Designing a minibinder against DgcQ

The target is DgcQ, a probable diguanylate cyclase from Pseudomonadota, and the sequence used here may cover just one domain. Its binding site is a largely hydrophobic patch of strands, bordered by loops and a helix.

Target sequence: MLIIDIDHFKSINDTWGHDVGDEAIIALTRQLQITLRGSDIIGRFGGDEFAVIMCGTPADSAITAMSRVHERLNTLRLPGAPQVMLRISVGVAPLTPQIGHYREWLKSADMALYKAKNAGRNRTEVAA

Starting minibinder, 85 residues long: MTELEKLKAEAEAYMAYQKELNAKSPSPELDQIEVEIREALFAVGLGAEYERMGKPEEEIEKQKRDIREDLAEIRKLLESVRARL

Predicted structure:
Amino acid sequence: MLIIDIDHFKSINDTWGHDVGDEAIIALTRQLQITLRGSDIIGRFGGDEFAVIMCGTPADSAITAMSRVHERLNTLRLPGAPQVMLRISVGVAPLTPQIGHYREWLKSADMALYKAKNAGRNRTEVAA
Amino acid sequence: MTELEKLKAEAEAYMAYQKELNAKSPSPELDQIEVEIREALFAVGLGAEYERMGKPEEEIEKQKRDIREDLAEIRKLLESVRARL
């Protein structure tokens, strides 16, 4: 499971307006759809968070997929604010025997996301 | 098609319908239904990984039963919202 969060999303909205914030969400959604397979599960939480289950995918392959998303975002421009550098933080949690419910899985991924934010954002971290 | 694949397809169909209703008449009730559909989808994802890992059939069948019950309730809630539009 992965949790994905747009870095500094509130600042994007505050500086450029909610229309640009919406552009950022749409852009990220498109990049995830390009990267993910039909068997994968995508769920959006709140304004700027996404949760993903990459079915049958080892953690290393999930990291590689997110590296491609990070690379694509490096060159992506938002039409309403070409100056905005859209960046994400990603927490990856592999399924462990101790996880008995998807909420426990989400919590593990959220802890990895918190680590990514504390390590400087614009990165992917894996749960221990 | 496996049962989990069928349950996933059913949940995705309910999500599309929820989006359609929400575009016409947004409400907190529709917001909650979206949450419930998303939770059913994640439960399907967990179930699929349990099947791949070879978990006991009893655990997998419990997950499938819980998903079926959740989707049945979601369907009733969606029909109730549609009837009031």

The target's strands contribute I41, G43, R44, F45, A51 and I53, its helix Y102, R103, W105 and L106, and its loops C55, G56, L95 and I99 to H101. The binder meets this surface mainly through helix 2. Nothing here has been tested in an assay; all structures and effects on binding are a model's predictions. Each design mutates the baseline, meaning the best binder so far, and is compared with it.

Design 1. In the starting binder, P28 has no steady target contact, L46 lies against target L95, H101 and W105, and E49 touches target C55 and L95 while hydrogen-bonding to the G56 backbone. Is predicted binding impaired by P28E, L46M and E49A? Result: Yes, it is impaired. The model cannot place this variant reliably. Alanine cannot make the glutamate's hydrogen bond, which is one plausible cause, but all three mutations are suspects.

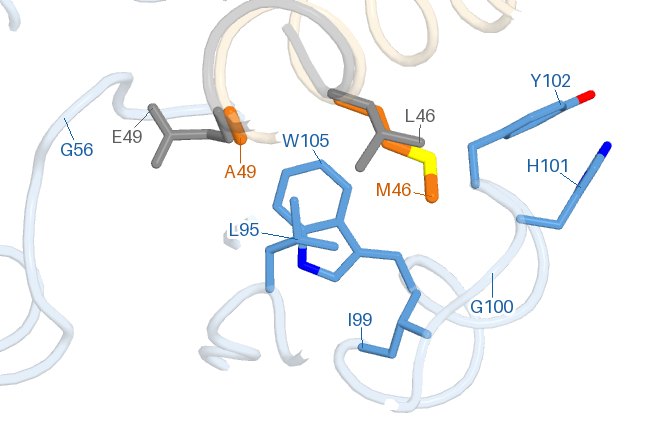
L46M and E49A near target G56, L95, H101 and W105, with old side chains gray, new ones orange and target residues blue. Here and below, any dashes link polar atoms that lie close in one sampled model; the text goes by what most predictions agree on, which may be fewer bonds.

Design 2. Binder K19, in helix 1, has no steady contact. F42 sits among target I41, G43, F45, A51, I53 and Y102, and binder Y50 touches target L95 and hydrogen-bonds to the I99 backbone. If we introduce K19D, F42L and Y50W, does predicted binding go down? Result: No, it goes up, and all three mutations enter the baseline. L42 keeps target F45, A51, I53 and Y102, W50 rests on target G100, and D19 has no lasting partner. Binder A43 and L46 now reach target Y102, so helix 2 may seat better, though no single mutation can take the credit.

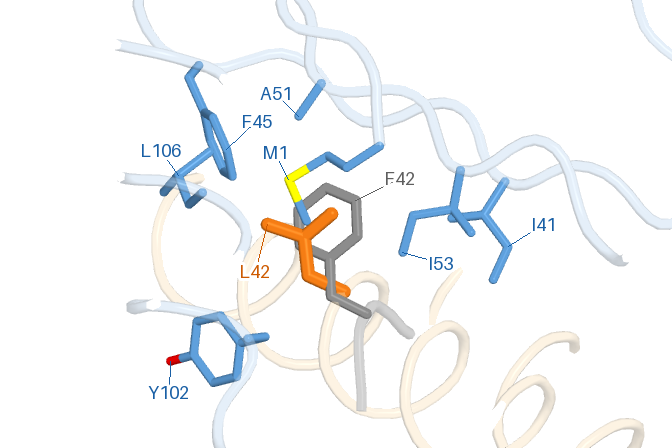
F42L among target F45, A51, I53 and Y102.

Design 3. Binder E49 hydrogen-bonds to the backbone of target G56, R52 leans on that same glycine, and E73, in helix 3, has no steady contact. Would the E49D, R52K, E73I variant be preferred over the baseline? Result: No, the baseline is predicted to bind far better. No dependable pose emerges. The mutations at 49 and 52 both preserve charge, so side-chain reach may matter at this loop, although E73I could also contribute.

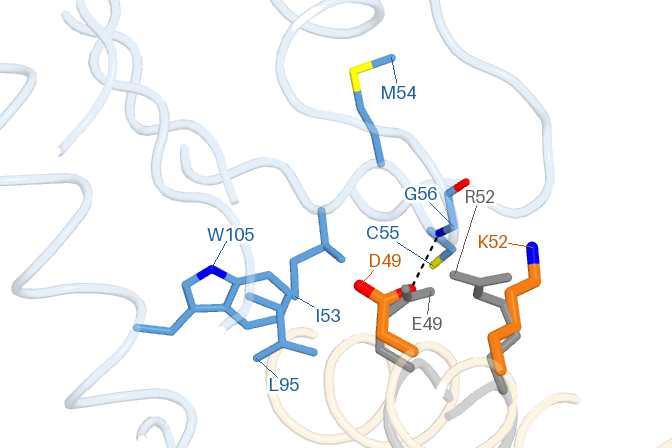
E49D and R52K beside target C55, G56 and L95.

Design 4. Binder V44 grazes target I41, L46 nestles against target L95, H101, Y102 and W105, and W50 covers target G100. Would V44W, L46F and W50H be a gain or a loss for binding? Result: A predicted loss. The binder's placement becomes uncertain. Larger rings at 44 and 46 may crowd the interface, or histidine may cover the loop less well than tryptophan.

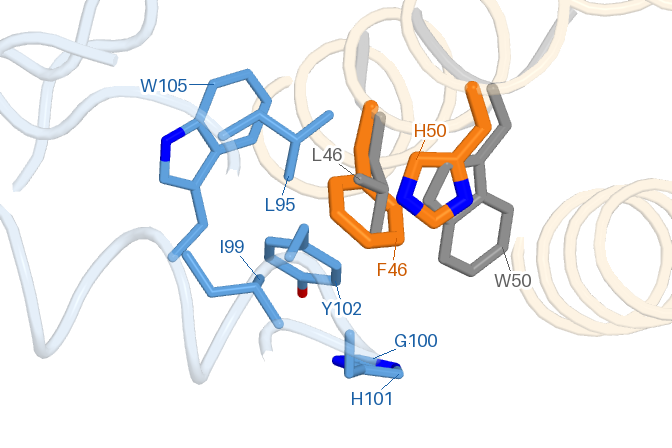
L46F and W50H near target L95, G100, H101 and W105.

Design 5. Binder V35, in helix 2, makes no consistent contact with the target. Is binding impaired by V35I? Result: No, predicted binding is about the same, and the baseline keeps valine. The longer isoleucine reaches target F45, but that small hydrophobic contact apparently adds little.

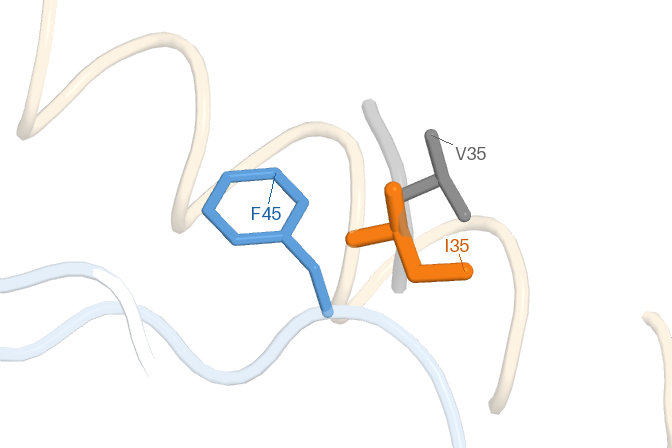
V35I beside target F45.

Design 6. Binder E49 lies along target C55 and L95 and bonds to the G56 backbone. If we introduce E49A alone, does binding go down? Result: Yes, it is predicted to drop. The model finds no convincing pose. This isolates one mutation from design 1, and suggests that the glutamate's hydrogen bond, its packing or both help hold the binder against the loop.

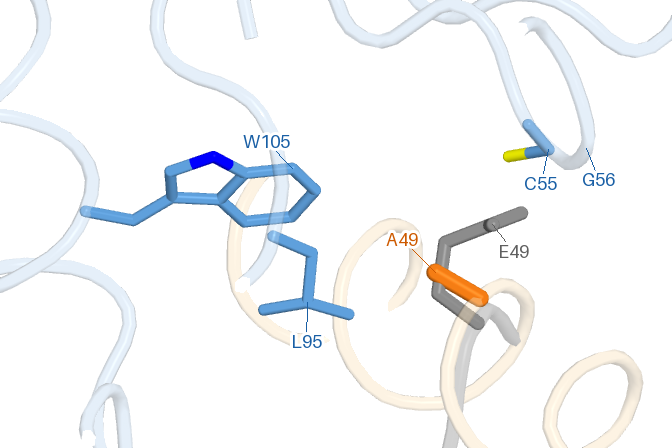
E49A near target C55, G56, L95 and W105.

Design 7. Binder E34 has no steady contact, L46 occupies the patch around target L95 and W105, and E49 holds the target's C55–G56 loop. Would the E34S, L46Q, E49K variant be preferred for engaging the target? Result: No, the baseline binds better in the model. Without a trustworthy pose, only the chemistry offers clues. Glutamine brings a polar amide to a mostly hydrophobic patch, and lysine cannot accept a hydrogen bond as glutamate can.

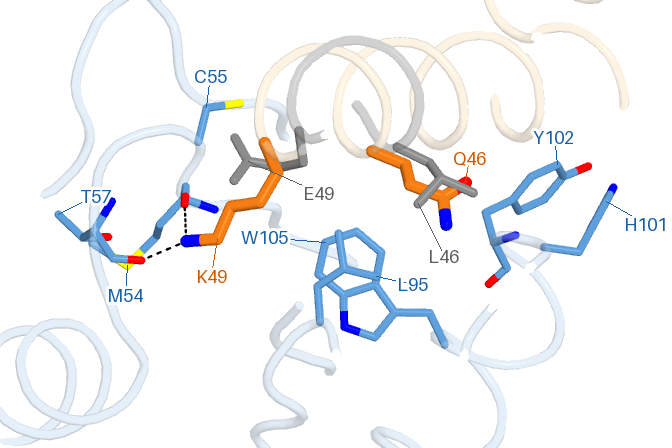
L46Q and E49K near target C55, L95, Y102 and W105.

Design 8. Binder E49 reaches the backbone of target G56 while brushing past C55 and L95. Would E49D alone be a gain or a loss? Result: A large predicted loss. The variant has no well-defined placement. Aspartate has the same charge but is one methylene shorter, so the position probably needs a carboxylate at the proper distance. This mutation could by itself account for design 3.

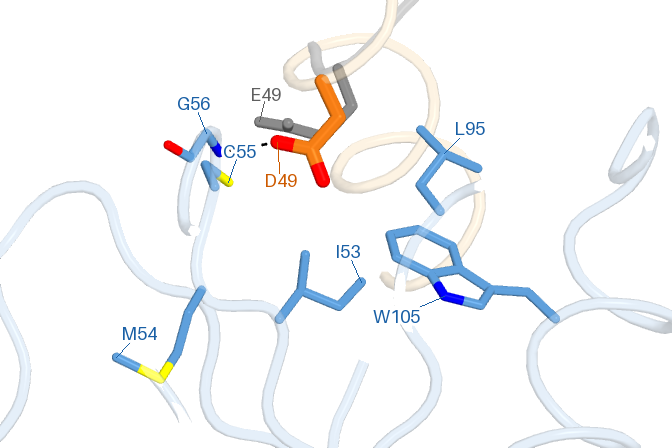
E49D beside target C55, G56 and L95.

Design 9. Binder R38 stretches over target G43, R44 and F45, hydrogen-bonding to the R44 backbone. Binder W50 and R52 touch target G100 and G56, respectively. Is predicted binding impaired by R38D, W50T and R52N? Result: Yes, severely. The model cannot settle on a pose. Shortening three interface side chains at once may remove support at both ends of the site, but their effects cannot be separated.

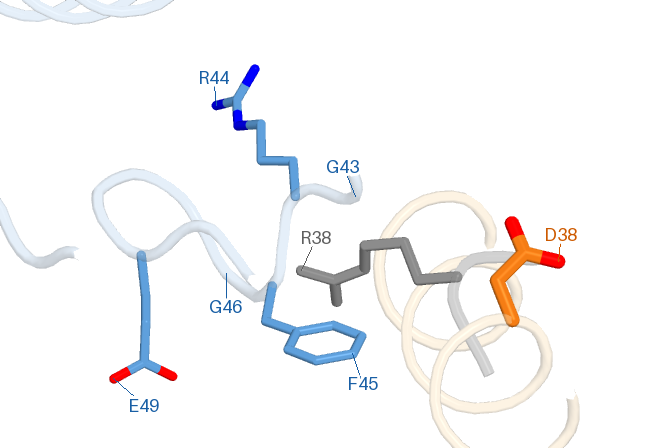
R38D near target G43, R44 and F45, with the variant laid onto the earlier design's pose.

Design 10. Binder V35 and A48, in helix 2, and L77, in helix 3, all lack steady target contacts. If we introduce V35I, A48I and L77K, does predicted binding go down? Result: No, it goes up, and this becomes the baseline. I48 now meets target C55, I35 skims target F45, and K77 has no lasting contact. Since V35I alone changes little, hydrophobic packing at 48 is an appealing explanation, though an effect of L77K remains possible.

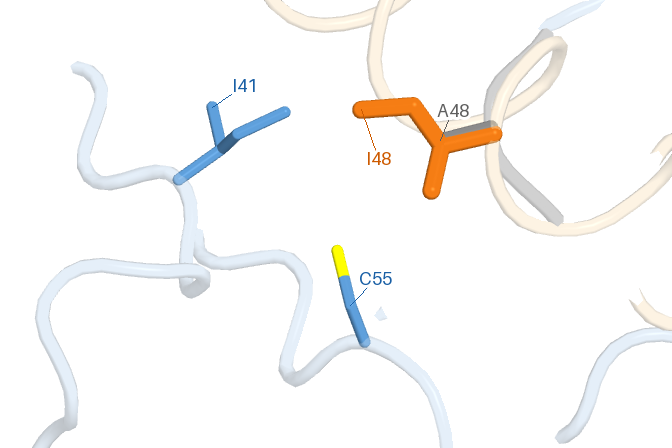
A48I near target I41 and C55.

Design 11. Binder E34 lightly touches target R44, L46 sits against target L95, H101, Y102 and W105, and R52 rests on target G56. Would the E34M, L46E, R52Y variant be preferred over the baseline? Result: No, the baseline is expected to bind far better. M34 has no steady contact, and Y52 stays on target G56. E46 hydrogen-bonds to the target's Y102 backbone but leaves L95, while binder W50 shifts from target G100 to L95. The cost of burying a charge at 46 may outweigh the new bond, although the mutation is not tested alone.

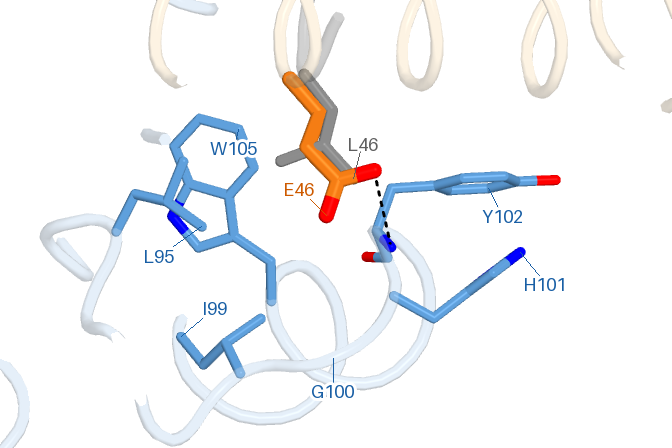
L46E among target L95, H101, Y102 and W105.

Design 12. Binder L42 now fills the pocket formed by target M1, F45, A51, I53, Y102 and L106, while V44 just reaches target I41. Would L42F and V44I be a gain or a loss? Result: A predicted gain, and both are carried forward. F42 picks up target I41 and loses M1 and L106, while binder I44 has no steady contact. These contacts do not clearly explain the improvement or show which mutation supplies it.

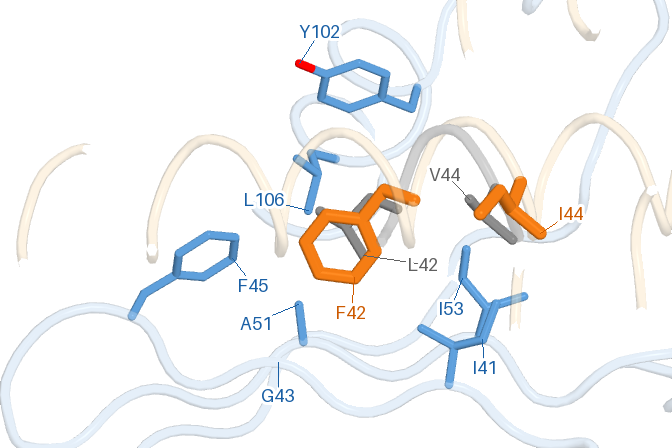
L42F and V44I near target I41, F45, I53 and Y102.

Design 13. Binder E49 touches target C55 and retains its hydrogen bond to the G56 backbone. Is predicted binding impaired by E49M? Result: Yes, greatly. M49 lies against target C55 and W105, but the hydrogen bond is gone. Methionine offers length without a carboxylate and aspartate a carboxylate without length, so their results suggest that this position needs both.

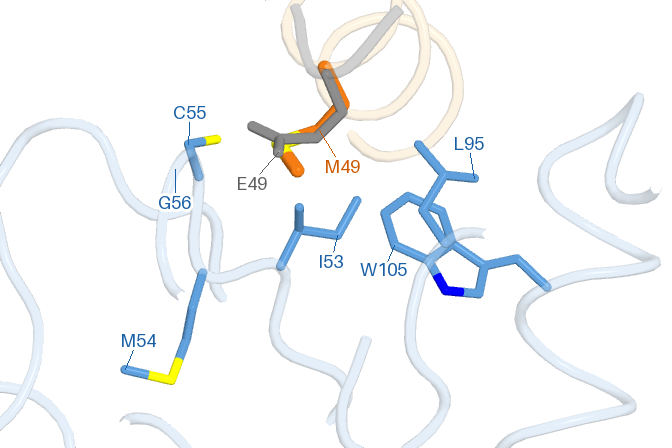
E49M near target C55, G56 and W105.

Design 14. Binder E39 packs against and hydrogen-bonds to target Y102, and forms a salt bridge with target R103. Binder L41 and I48 only graze target I41 and C55, respectively. If we introduce E39S, L41I and I48V, does binding go down? Result: Yes, it drops sharply in the prediction. No reliable complex is found. Serine is uncharged and probably too short to replace the glutamate, though the other mutations may share the blame.

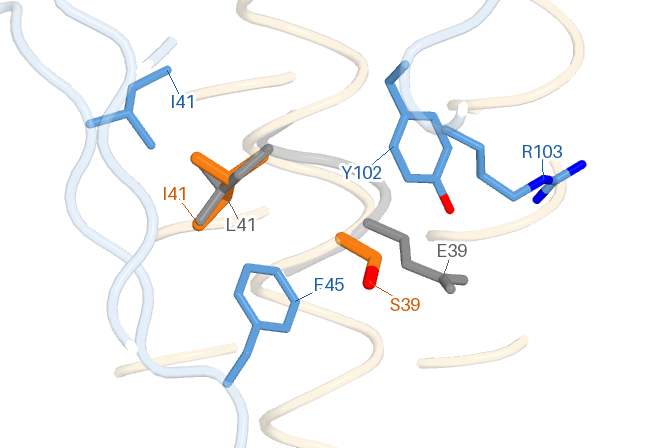
E39S and L41I near target I41, F45, Y102 and R103.

Design 15. Binder R38 contacts target G43 and F45 and hydrogen-bonds to the R44 backbone. Would the R38S variant be preferred over the baseline? Result: Yes, it is predicted to bind better and becomes the baseline. S38 keeps the G43 contact and the backbone bond, although binder F42 loses target I41. Helix 1 now engages target R44 through packing by M15, a hydrogen bond from Q18 and a salt bridge from D19. Removing a bulky, positive neighbor probably lets the target's arginine approach these partners.

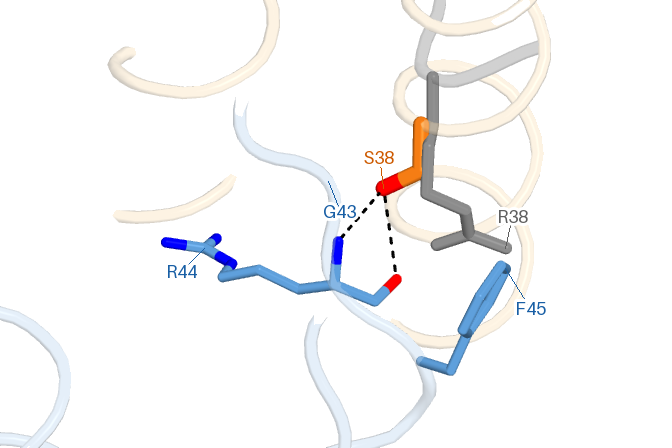
R38S beside target G43, R44 and F45.

Design 16. Binder S38 sits on target G43 and bonds to the R44 backbone. Would S38D be a gain or a loss for binding? Result: A loss, according to the model. D38 keeps both local contacts, but binder M15, Q18 and D19 all lose target R44. Aspartate may compete for that arginine or repel D19, which would explain why a small neutral residue fares better here than either charged one.

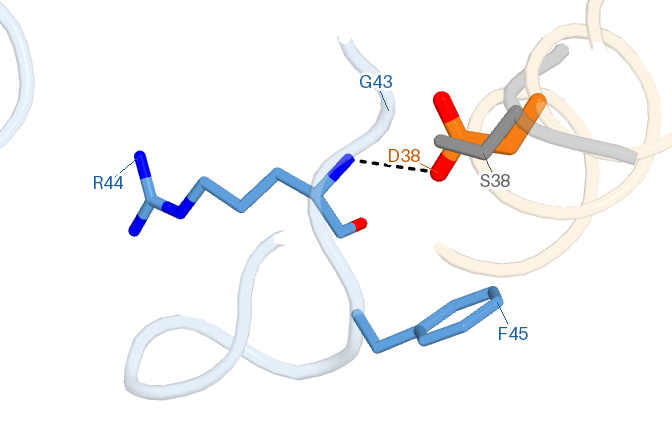
S38D beside target G43, R44 and F45.

Design 17. Binder M53, toward the end of helix 2, rests against target L95. Is binding impaired by M53W? Result: No, predicted binding is roughly preserved, and the baseline keeps methionine. W53 spreads across target L95, T96 and P97. Extra coverage at this edge of the site seems to bring no net benefit.

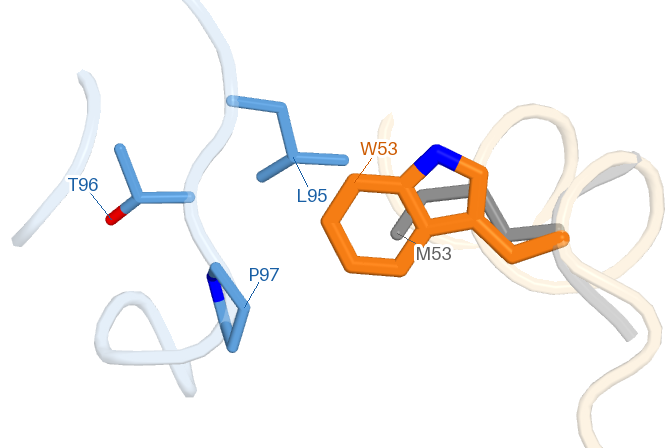
M53W against target L95, T96 and P97.

Design 18. Binder E12, in helix 1, brushes target D40, while binder L41 and M53 contact target I41 and L95, respectively. If we introduce E12I, L41W and M53Q, does predicted binding go down? Result: Yes, it drops steeply. W41 reaches across target I41, I42, G43, F45, A51 and I53, but I12 has no steady partner and Q53 only skims target L95. Binder K8 loses its hydrogen bond to the target's G38 backbone, and M15 and Q18 lose target R44. The bulky tryptophan may wedge helix 1 away, though the other mutations could contribute.

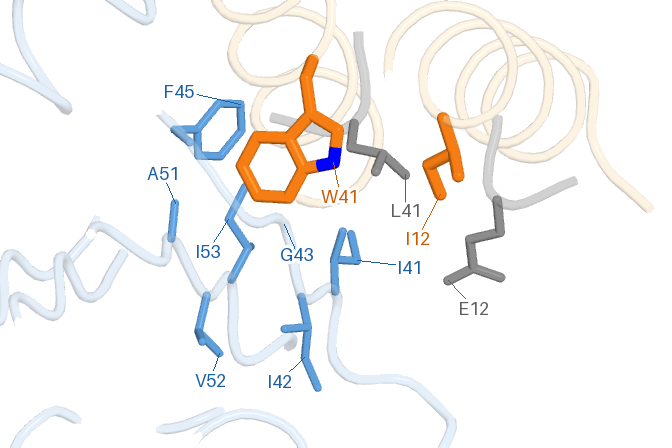
L41W and E12I with target I41, G43, F45 and I53.

Design 19. Binder F42 now contacts target M1, G43, F45, A51, I53, Y102 and L106. Would the F42L variant be preferred for engaging the target? Result: Yes, it is predicted to bind better, and leucine is kept. L42 retains all those partners except G43. Binder I35 gains packing against target F45, and S38 against target R44 and F45, so the smaller residue may let helix 2 settle closer. Design 12 favors the opposite swap, but together with V44I and while R38 is present, so the preference may depend on the neighbors.

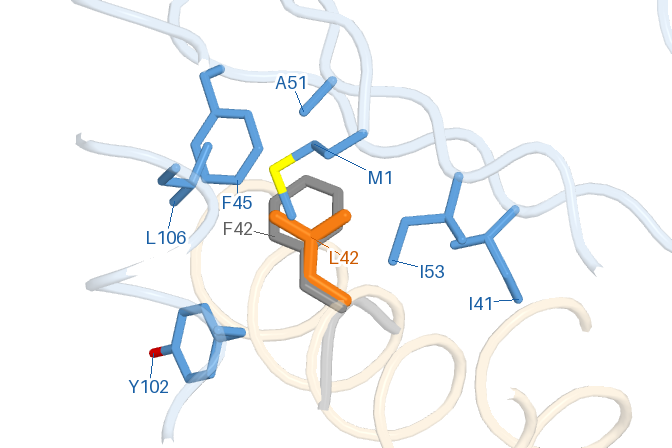
F42L among target M1, F45, I53, Y102 and L106.

Design 19 is the best overall, ranking far above the start with a confidently predicted interface. It differs from the start by K19D, V35I, R38S, F42L, V44I, A48I, Y50W and L77K.

Final sequence: MTELEKLKAEAEAYMAYQDELNAKSPSPELDQIEIEISEALLAIGLGIEWERMGKPEEEIEKQKRDIREDLAEIRKKLESVRARL

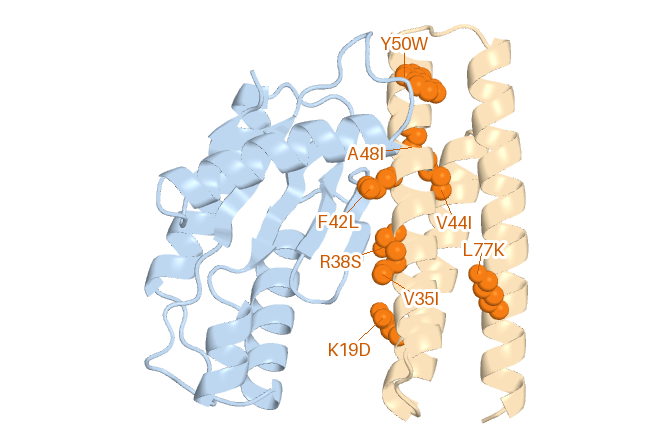
The final complex, with the target pale blue, the binder pale orange and side chains that differ from the start as orange spheres.

The predictions favor a binder helix with a hydrophobic center and polar anchors on either side. Position 42 fills the pocket around target F45, I53 and Y102, where both leucine and phenylalanine fit and leucine does better in the final setting. Leucine at 46 covers the patch by target L95 and W105. The clearest requirement is glutamate at 49, bonding to the target's G56 backbone. At 38, small neutral serine is favored, apparently freeing target R44 to meet binder M15, Q18 and D19, with E34 adding a salt bridge. Glutamate at 39, isoleucine at 48 and tryptophan at 50 have support only from combined mutations.

The predictions argue against shortening E49 or removing its carboxylate, and against arginine or aspartate at 38. Every design that replaces L46 or L41 also ranks lower, although each carries other mutations. More contact is not enough in itself, as tryptophan at 53 shows. The favored side chains fit the hydrophobic surface while leaving the surrounding hydrogen bonds intact.